Mutations in a minibinder against a Streptococcus mutans phage tail protein

The target is a phage tail protein from Streptococcus mutans, possibly a single domain of it.

Target sequence: MDFEKEINNWLNTVQNISDLSLSEKEKITNEGAKVFQKELAETTKRLHYSDSENPKEGHMADNVIVKKGENGTALVGFKGIHALKAMWLNDGTKKIKADHFVTNLQNSDEVKQKVFEAEKEIYDQIIERRGNAINN

Starting binder sequence: MDLTLEDIEEFLESDEVFDYFVVDENGKFPAFYDADGEEMTREEIIKAFMRANGLDPDDEEEYEEVEELFEELALQ

Structure prediction before any mutation:
């Protein structure tokens, strides 16, 4: 079974379904985003968690957020100082060797599968609810 | 140079830079946005900070000093 091909077909299906409402798309992507949020927080805690982080701002790993994007998309990321830290650490500088901790997670087949499964579960619930409403 | 890590922290919390970024099927991460909603590069962020603090963003020596300060912040 080619999981990457199935995931890509699913993503194309969700993006091209014109009869889903904005609210329905947001429910789907929000559940996927919560899965990625958890994976990113766990990865950040394993790789970039230290006592030298500014206690006023807190730890990067504790500041992973989910936000609504445009057209039913969802955004996962860091806020403020933590976003800057993540960018510098992920991409590297003259003095910081890039570890690509965010982009490696985005490209992880395991994480993509977990996100896909969460989104598909919500999509199936929406379609089942619509089927029930029509028959009633 | 008189600028500190706290000055960078205050800048990143200001209205001058939107600090949300996009991680979606388009794969851009992390990203900053300016007040007009346009994505900012790392260079554009540093230069915006320099302008806000009266430094010349085209001065290579000052730019490198600010860049080192940003690196210090990232390593906290």
């Amino acid at each position: 079974m080619d999981f990457e091909k199935e995931i890509n077909n699913w993503l194309n299906t969700v993006q091209n379904i014109s009869d889903l409402s904005l609210s329905e798309k947001e429910k789907i992507t929000n559940e996927g985003a919560k899965v990625f949020q958890k994976e990113l927080a766990e990865t950040t805690k394993r790789l970039h968690y230290s006592d030298s982080e500014n206690p006023k701002e807190g730890h990067m790993a504790d500041n992973v957020i989910v936000k609504k994007g445009e057209n039913g998309t969802a955004l996962v990321g860091f806020k403020g100082i933590h976003a800057l830290k993540a960018m510098w650490l992920n991409d590297g500088t003259k003095k910081i060797k890039a570890d690509h901790f965010v982009t490696n997670l985005q490209n992880s087949d395991e994480v993509k599968q977990k996100v896909f499964e969460a989104e598909k579960e919500i999509y199936d619930q929406i379609i089942e609810r619509r089927g029930n409403a029509i028959n009633n | 140079m008189d600028l500190t890590l706290e000055d960078i922290e205050e800048f990143l919390e200001s209205d001058e830079v939107f600090d949300y970024f996009v991680v979606d099927e388009n794969g851009k991460f992390p990203a900053f946005y300016d007040a007009d909603g346009e994505e900012m590069t790392r260079e554009e962020i540093i230069k915006a900070f320099m302008r806000a603090n009266g430094l010349d963003p085209d001065d290579e020596e000052e730019y490198e000093e600010v860049e080192e300060l940003f690196e210090e912040l990232a390593l906290q």

Every structure and outcome described here is predicted, and none comes from a binding measurement.

1. R42M/E64Q/Q76H is predicted to be severely damaging relative to the starting binder, which remains the parent sequence. Binder R42, on helix 2, lies against target M87 and W88 and hydrogen-bonds to the backbone of G92. Binder E64, on helix 3, forms a salt bridge with target K94, while the terminal Q76 only grazes the surface. The mutant cannot be placed reliably on the target. Losing the charged side chains is a plausible cause, but no single mutation can be blamed.

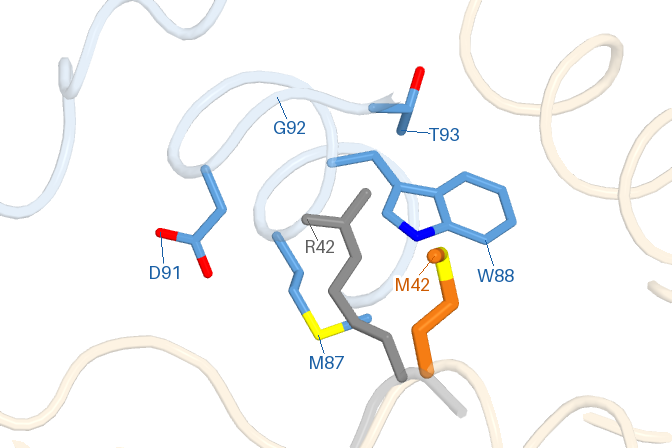
R42M near target M87, W88 and G92, with the old side chain in gray, the new one in orange and target residues in blue. Throughout, dashed lines are the polar contacts of just the one model drawn; the discussion ignores those that don't recur across predictions.

2. V22T/E68Q/Q76H is expected to hurt and is discarded. Binder V22 rests against target L75, whereas T22 makes a backbone hydrogen bond to target V76. Binder position 68 stays at the fringe of target K95, and H76 gains backbone hydrogen bonds to target E53 and K85. Meanwhile, binder F21 and V23 lose target A83 and Q106, respectively. The new polar contacts may not repay the lost packing.

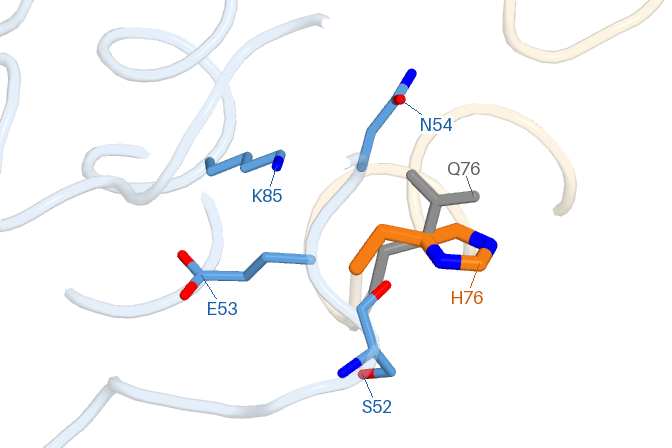
Q76H with target S52, E53, N54 and K85.

3. D24E is predicted to be tolerated but offers no gain, so it is not kept. The longer loop side chain reaches target V115 but also brings its negative charge near target E119. Binder F21 and V23 shed some packing as D19 meets target K79. These effects may roughly cancel.

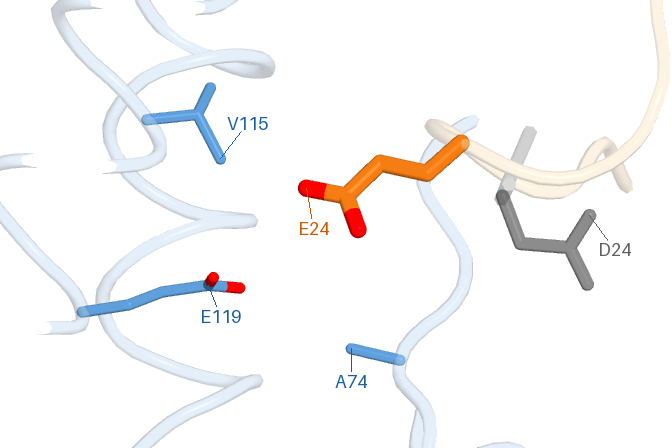
D24E with target A74, V115 and E119.

4. With L75F, predicted binding is weaker, and leucine stays. Either side chain at this helix 3 position contacts target I96, but with phenylalanine binder R42 loses target M87. The rigid ring finds no new partner and may fit less well, a reminder that a larger hydrophobic residue need not pack better.

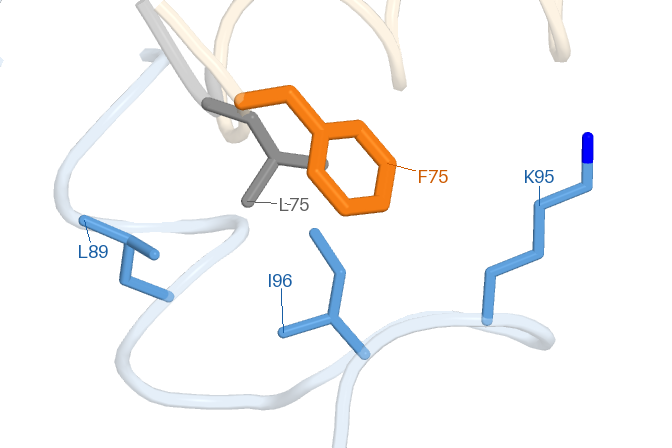
L75F with target L89, K95 and I96.

5. D19N/E64R/E71F is expected to hurt badly and is rejected. Binder D19 is only marginally in contact with target G80. E64R puts a positive charge opposite target K94, and E71F removes the carboxylate of a residue that hydrogen-bonds to target T93 and lies along K95. No dependable complex is predicted. Helix 3 may need acidic character beside this lysine-rich target loop, although the mutations are not separated.

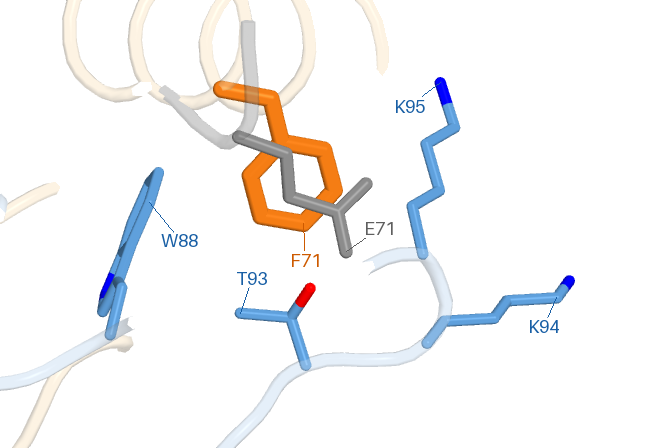
E71F with target W88, T93, K94 and K95.

6. For E9Y/P30S/L73H, predicted binding is much weaker, and the parent sequence stands. Binder E9 hydrogen-bonds to target N54 and, like binder L73, covers target I81. Binder P30 merely brushes target M87. The mutant has no well-defined binding position. Disturbing the cover over I81, including exchanging leucine for a polar ring, is one possible explanation.

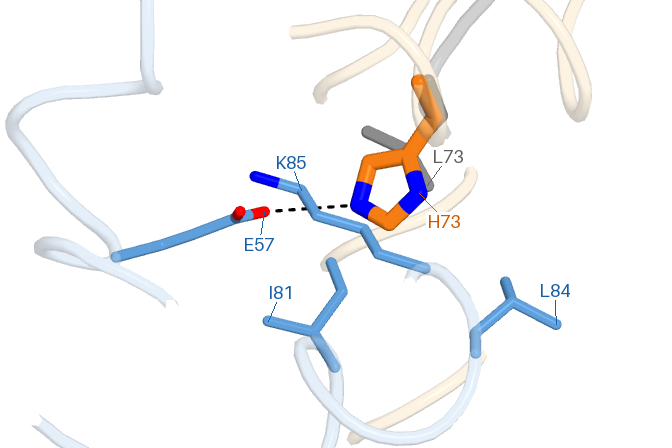
L73H with target E57, I81, L84 and K85.

7. E25Y/E64G/L75D is predicted to be damaging and is set aside. In the parent sequence, E25 hydrogen-bonds to target Q15, E64 pairs with target K94, and L75 meets target I96. The mutant's placement is too uncertain for its contacts to be read. On general grounds, glycine could loosen helix 3, and aspartate is a poor partner for isoleucine.

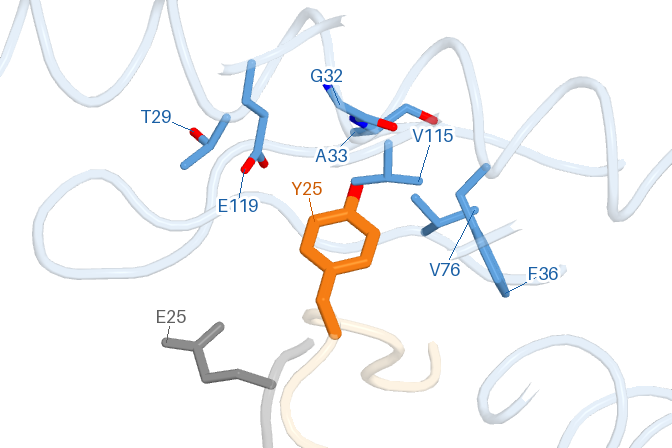
E25Y with target T29, A33, F36, V115 and E119.

8. R42K is predicted to be strongly advantageous, and the mutant becomes the parent sequence. Lysine keeps arginine's contacts with target M87 and W88 and its hydrogen bond to the G92 backbone, and adds packing against target T93. Binder I45 now reaches target W88, and binder E71 reaches target I96. A compact amine in place of the broad guanidinium group probably lets the helices settle closer while preserving the hydrogen-bond donor.

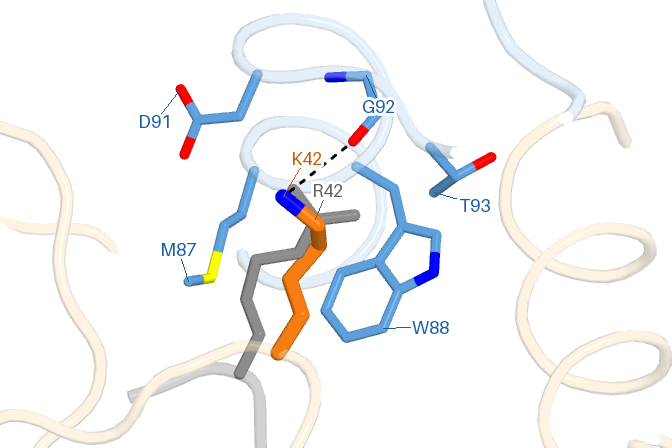
R42K with target M87, W88, G92 and T93.

9. V23F/F29P/M40L is expected to help, and all three mutations join K42 in the parent sequence. Binder V23 contacts target F36 and Q106 and shares a backbone hydrogen bond with V76. F23 instead spreads over a nonpolar patch of target A33, F36, V76 and V115. Binder P29 gives up the contact F29 had with target T103, and position 40 remains peripheral. Elsewhere, binder E13 gains a salt bridge to target K56, and the Q76 backbone bonds to target K85. Filling the patch is the likeliest benefit, but V23F is not tested alone.

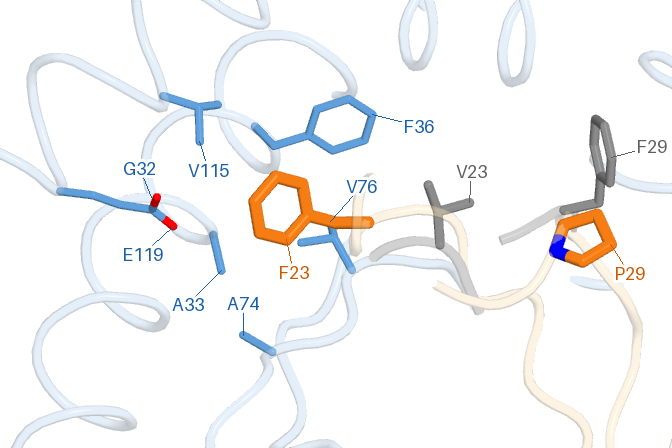
V23F and F29P with target A33, F36, V76 and V115.

10. Q76L makes predicted binding much weaker and is not retained. The binder's last residue loses its backbone hydrogen bond to target K85, and the bridge from binder E13 to target K56 disappears. Leucine only skims target S50, S52, E53 and K85. It has the same backbone groups as glutamine, so the effect is presumably indirect, perhaps a poor fit to these polar surroundings.

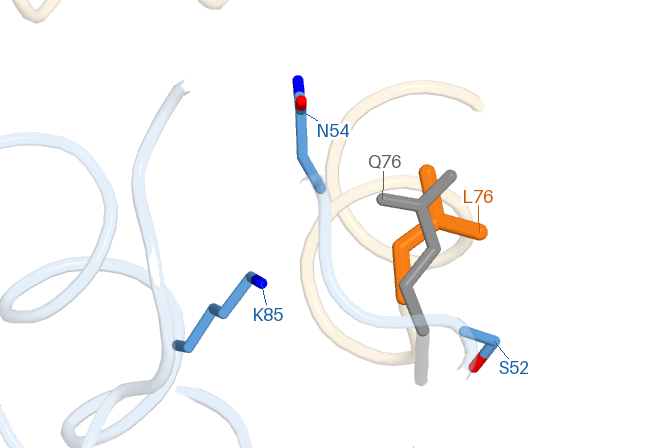
Q76L with target S52, N54 and K85.

11. Y20F/F21E/Q76L is predicted to be damaging and is dropped. The binder strand now sits differently than at the start: Y20, once against target I65, K67 and K79, lies on A83, A86 and M87 and hydrogen-bonds to F78 and N90. Binder F21 covers target L75. In the mutant, all three positions make only glancing contact. The penalty is smaller than for Q76L alone, which the contacts do not explain, so the strand mutations cannot be assigned a cost.

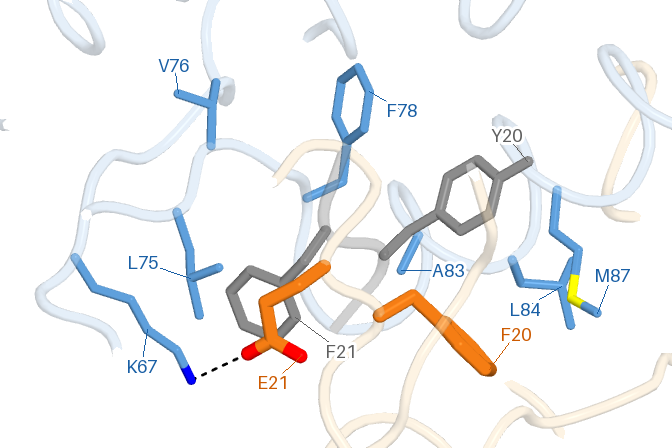
Y20F and F21E with target L75, V76, F78, A83 and M87.

12. Y20F alone leaves predicted binding about the same, and the parent sequence keeps tyrosine. Phenylalanine preserves the backbone hydrogen bond to target F78 and the packing against A83, A86 and M87, but loses the bond to N90. The hydroxyl group therefore appears dispensable.

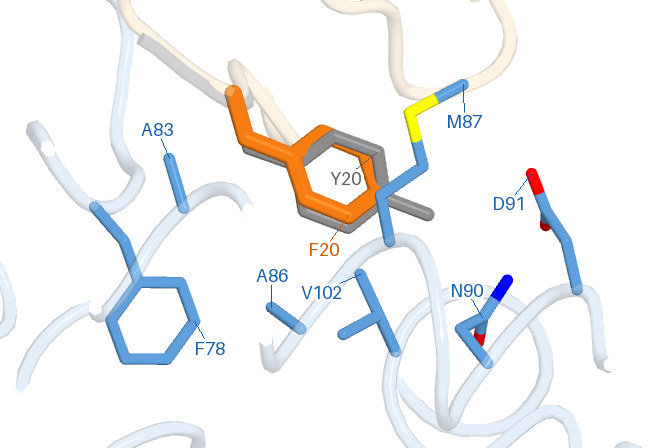
Y20F with target F78, A83, A86, M87 and N90.

13. E68Y is predicted to be neutral and is not adopted. Binder E68 by now forms a salt bridge with target K95, which tyrosine hardly reaches. This probably exposed ion pair seems to contribute little. The bond from binder Q76 to target K85 also goes without penalty, so its loss alone is unlikely to explain step 10.

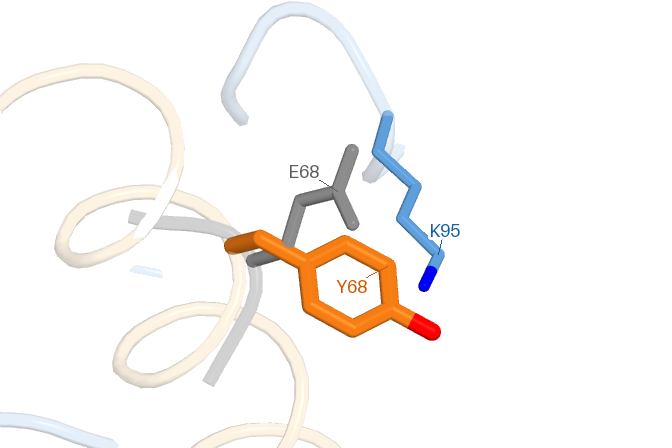
E68Y with target K95.

14. K42T is expected to hurt greatly, so lysine stays. Threonine still meets target M87 and W88 but loses T93 and the hydrogen bond to the G92 backbone. Among other losses, binder I45 parts from target W88. Together with step 8, this suggests that the site needs a long, slender side chain ending in a donor, and that threonine is too short.

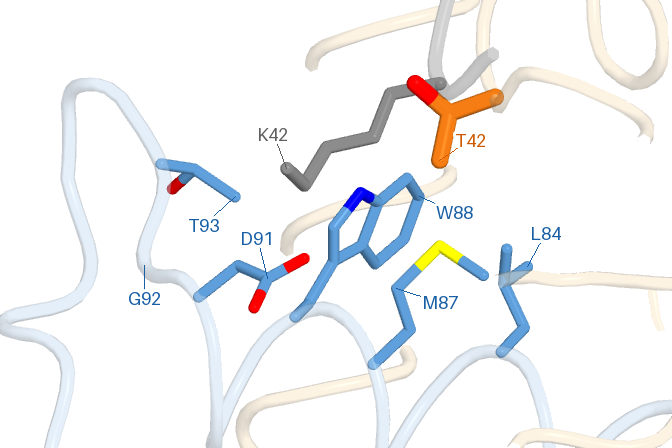
K42T with target M87, W88, G92 and T93.

15. With E9Q/E25N/E71Q, predicted binding is far weaker, and the parent sequence is unchanged. Binder Q9 keeps target I81 but loses the hydrogen bond to N54. Binder N25 gains target T29 and a hydrogen bond to E119, and Q71 retains the contacts of E71. Elsewhere, binder E13, K42 and I45 lose target K56, T93 and W88, respectively. Removing negative charge may weaken attraction to the target's lysines, though the individual effects are unresolved.

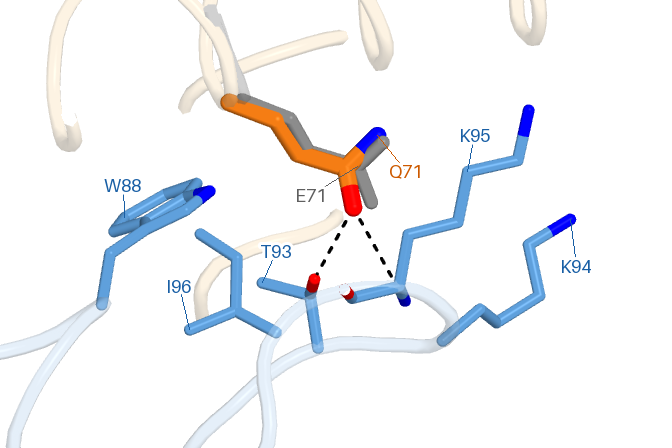
E71Q with target T93, K94, K95 and I96.

16. E13P/F70L/A74E is predicted to be highly damaging and is rejected. In the parent sequence, E13 pairs with target K56, F70 lies across target L84 and W88, and A74 fits against W88. The mutant yields no trustworthy arrangement. Each mutation is suspect: proline can disrupt helix 1, leucine offers less surface than phenylalanine, and glutamate brings bulk and charge to the tryptophan.

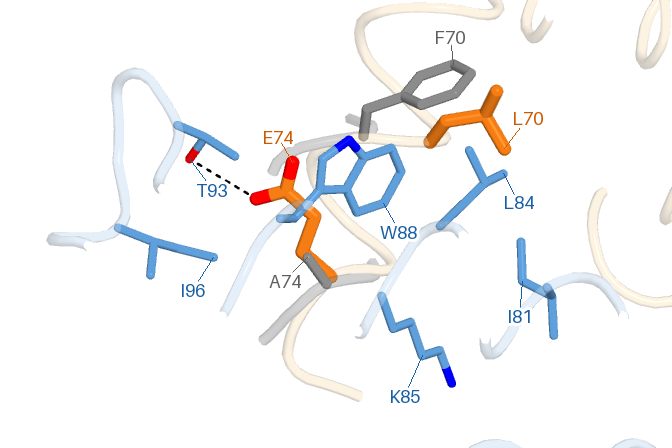
A74E and F70L with target L84, K85, W88 and I96.

17. L12W/V22Y/I46L is predicted to be tolerated, without a benefit that would carry it forward. Binder W12 keeps target G80, I81 and L84 and adds a hydrogen bond to the G80 backbone. Binder Y22 retains a backbone bond to target Q106 but loses valine's packing against F36 and V102 and its backbone pairing with V76. Binder L46 still meets target W88. A gain at position 12 may offset a loss at 22. The bridge from binder E13 to target K56 also vanishes, suggesting that it is not essential.

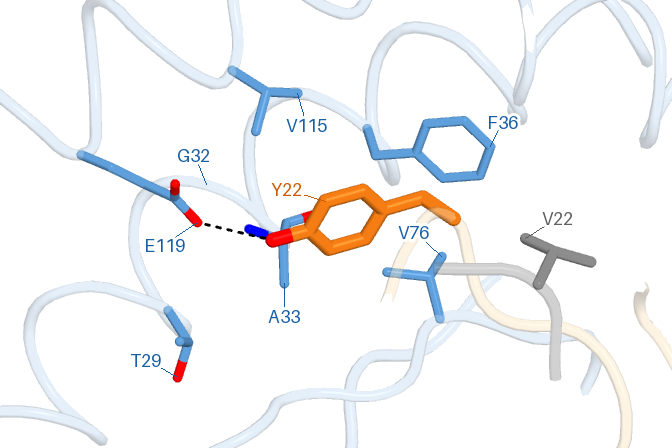
V22Y with target A33, F36, V76 and V115.

18. D19Y/L40E/E71L is expected to hurt and is discarded. Binder Y19 trades a salt bridge with target K67 for packing against I65, K67 and K79, and binder E40 has no lasting contact. Binder L71 turns to target W88, abandoning the hydrogen bond to T93 and the packing along T93, K95 and I96. Releasing this loop may account for part of the cost, as may the lost ion pair.

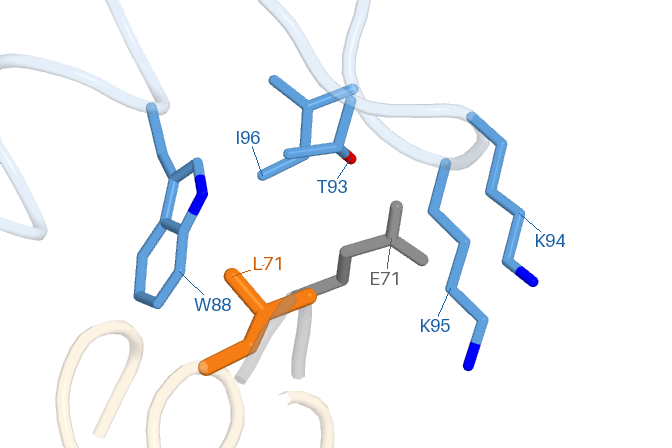
E71L with target W88, T93, K95 and I96.

19. E25A has no appreciable effect on predicted binding and is not kept. Binder E25, initially bonded to target Q15, only brushes target L11 in the parent sequence, and alanine makes no persistent contact. This side chain seems unimportant here, which hints that its removal was not the problem in step 15.

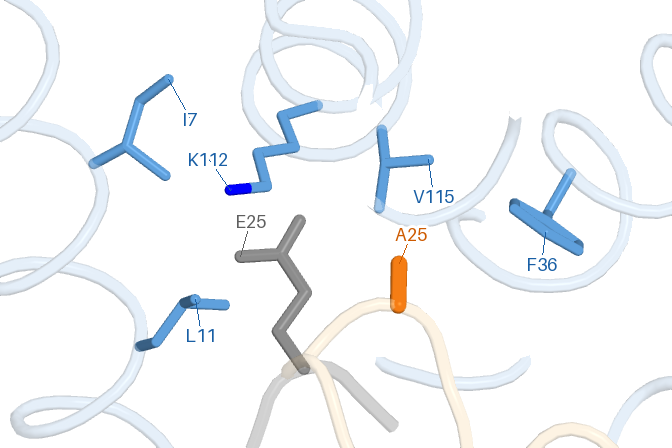
E25A with target I7, L11, F36, K112 and V115.

The best design overall carries V23F/F29P/M40L/R42K, from steps 8 and 9. Its interface is modelled with confidence, and its predicted binding is much stronger than that of the starting binder.

Final binder sequence: MDLTLEDIEEFLESDEVFDYFVFDENGKPPAFYDADGEELTKEEIIKAFMRANGLDPDDEEEYEEVEELFEELALQ

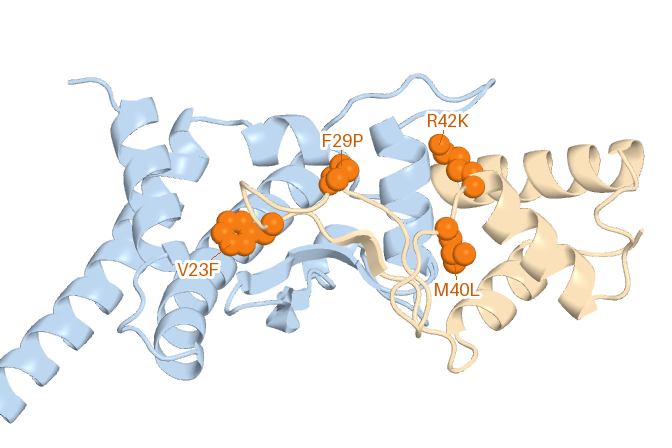
The final complex, with the target in pale blue, the binder in pale orange and side chains that differ from the start as orange spheres.

The predictions favor a binder that closely surrounds target M87 and W88 and reaches the adjoining G92 backbone. The clearest preference is at binder position 42, where lysine does far better than either arginine or threonine. Around it, binder F32, I45, I46, F70 and the small A74 provide nonpolar cover for the target helix, and L12 and L73 extend that cover to target I81. Against target I96, leucine is preferred to phenylalanine at binder position 75.

Along the binder's strand and loop, the predictions favor backbone pairing with target V76 and F78, and accept either tyrosine or phenylalanine at position 20. Phenylalanine at 23 appears to suit the patch around target F36 and V115, although that evidence comes from combined mutations. At the polar rim, glutamine is strongly preferred to leucine at binder position 76, while positions 25 and 68 each tolerate losing their glutamate.

The changes to avoid on these predictions are a short side chain at binder position 42, a bulky ring at 75 and a hydrophobic residue at 76. Less certainly, because they appear only in combinations, the same applies to removing the acids at 9, 64 and 71, placing polar or charged residues at 73 to 75, and introducing proline or glycine into the contact helices.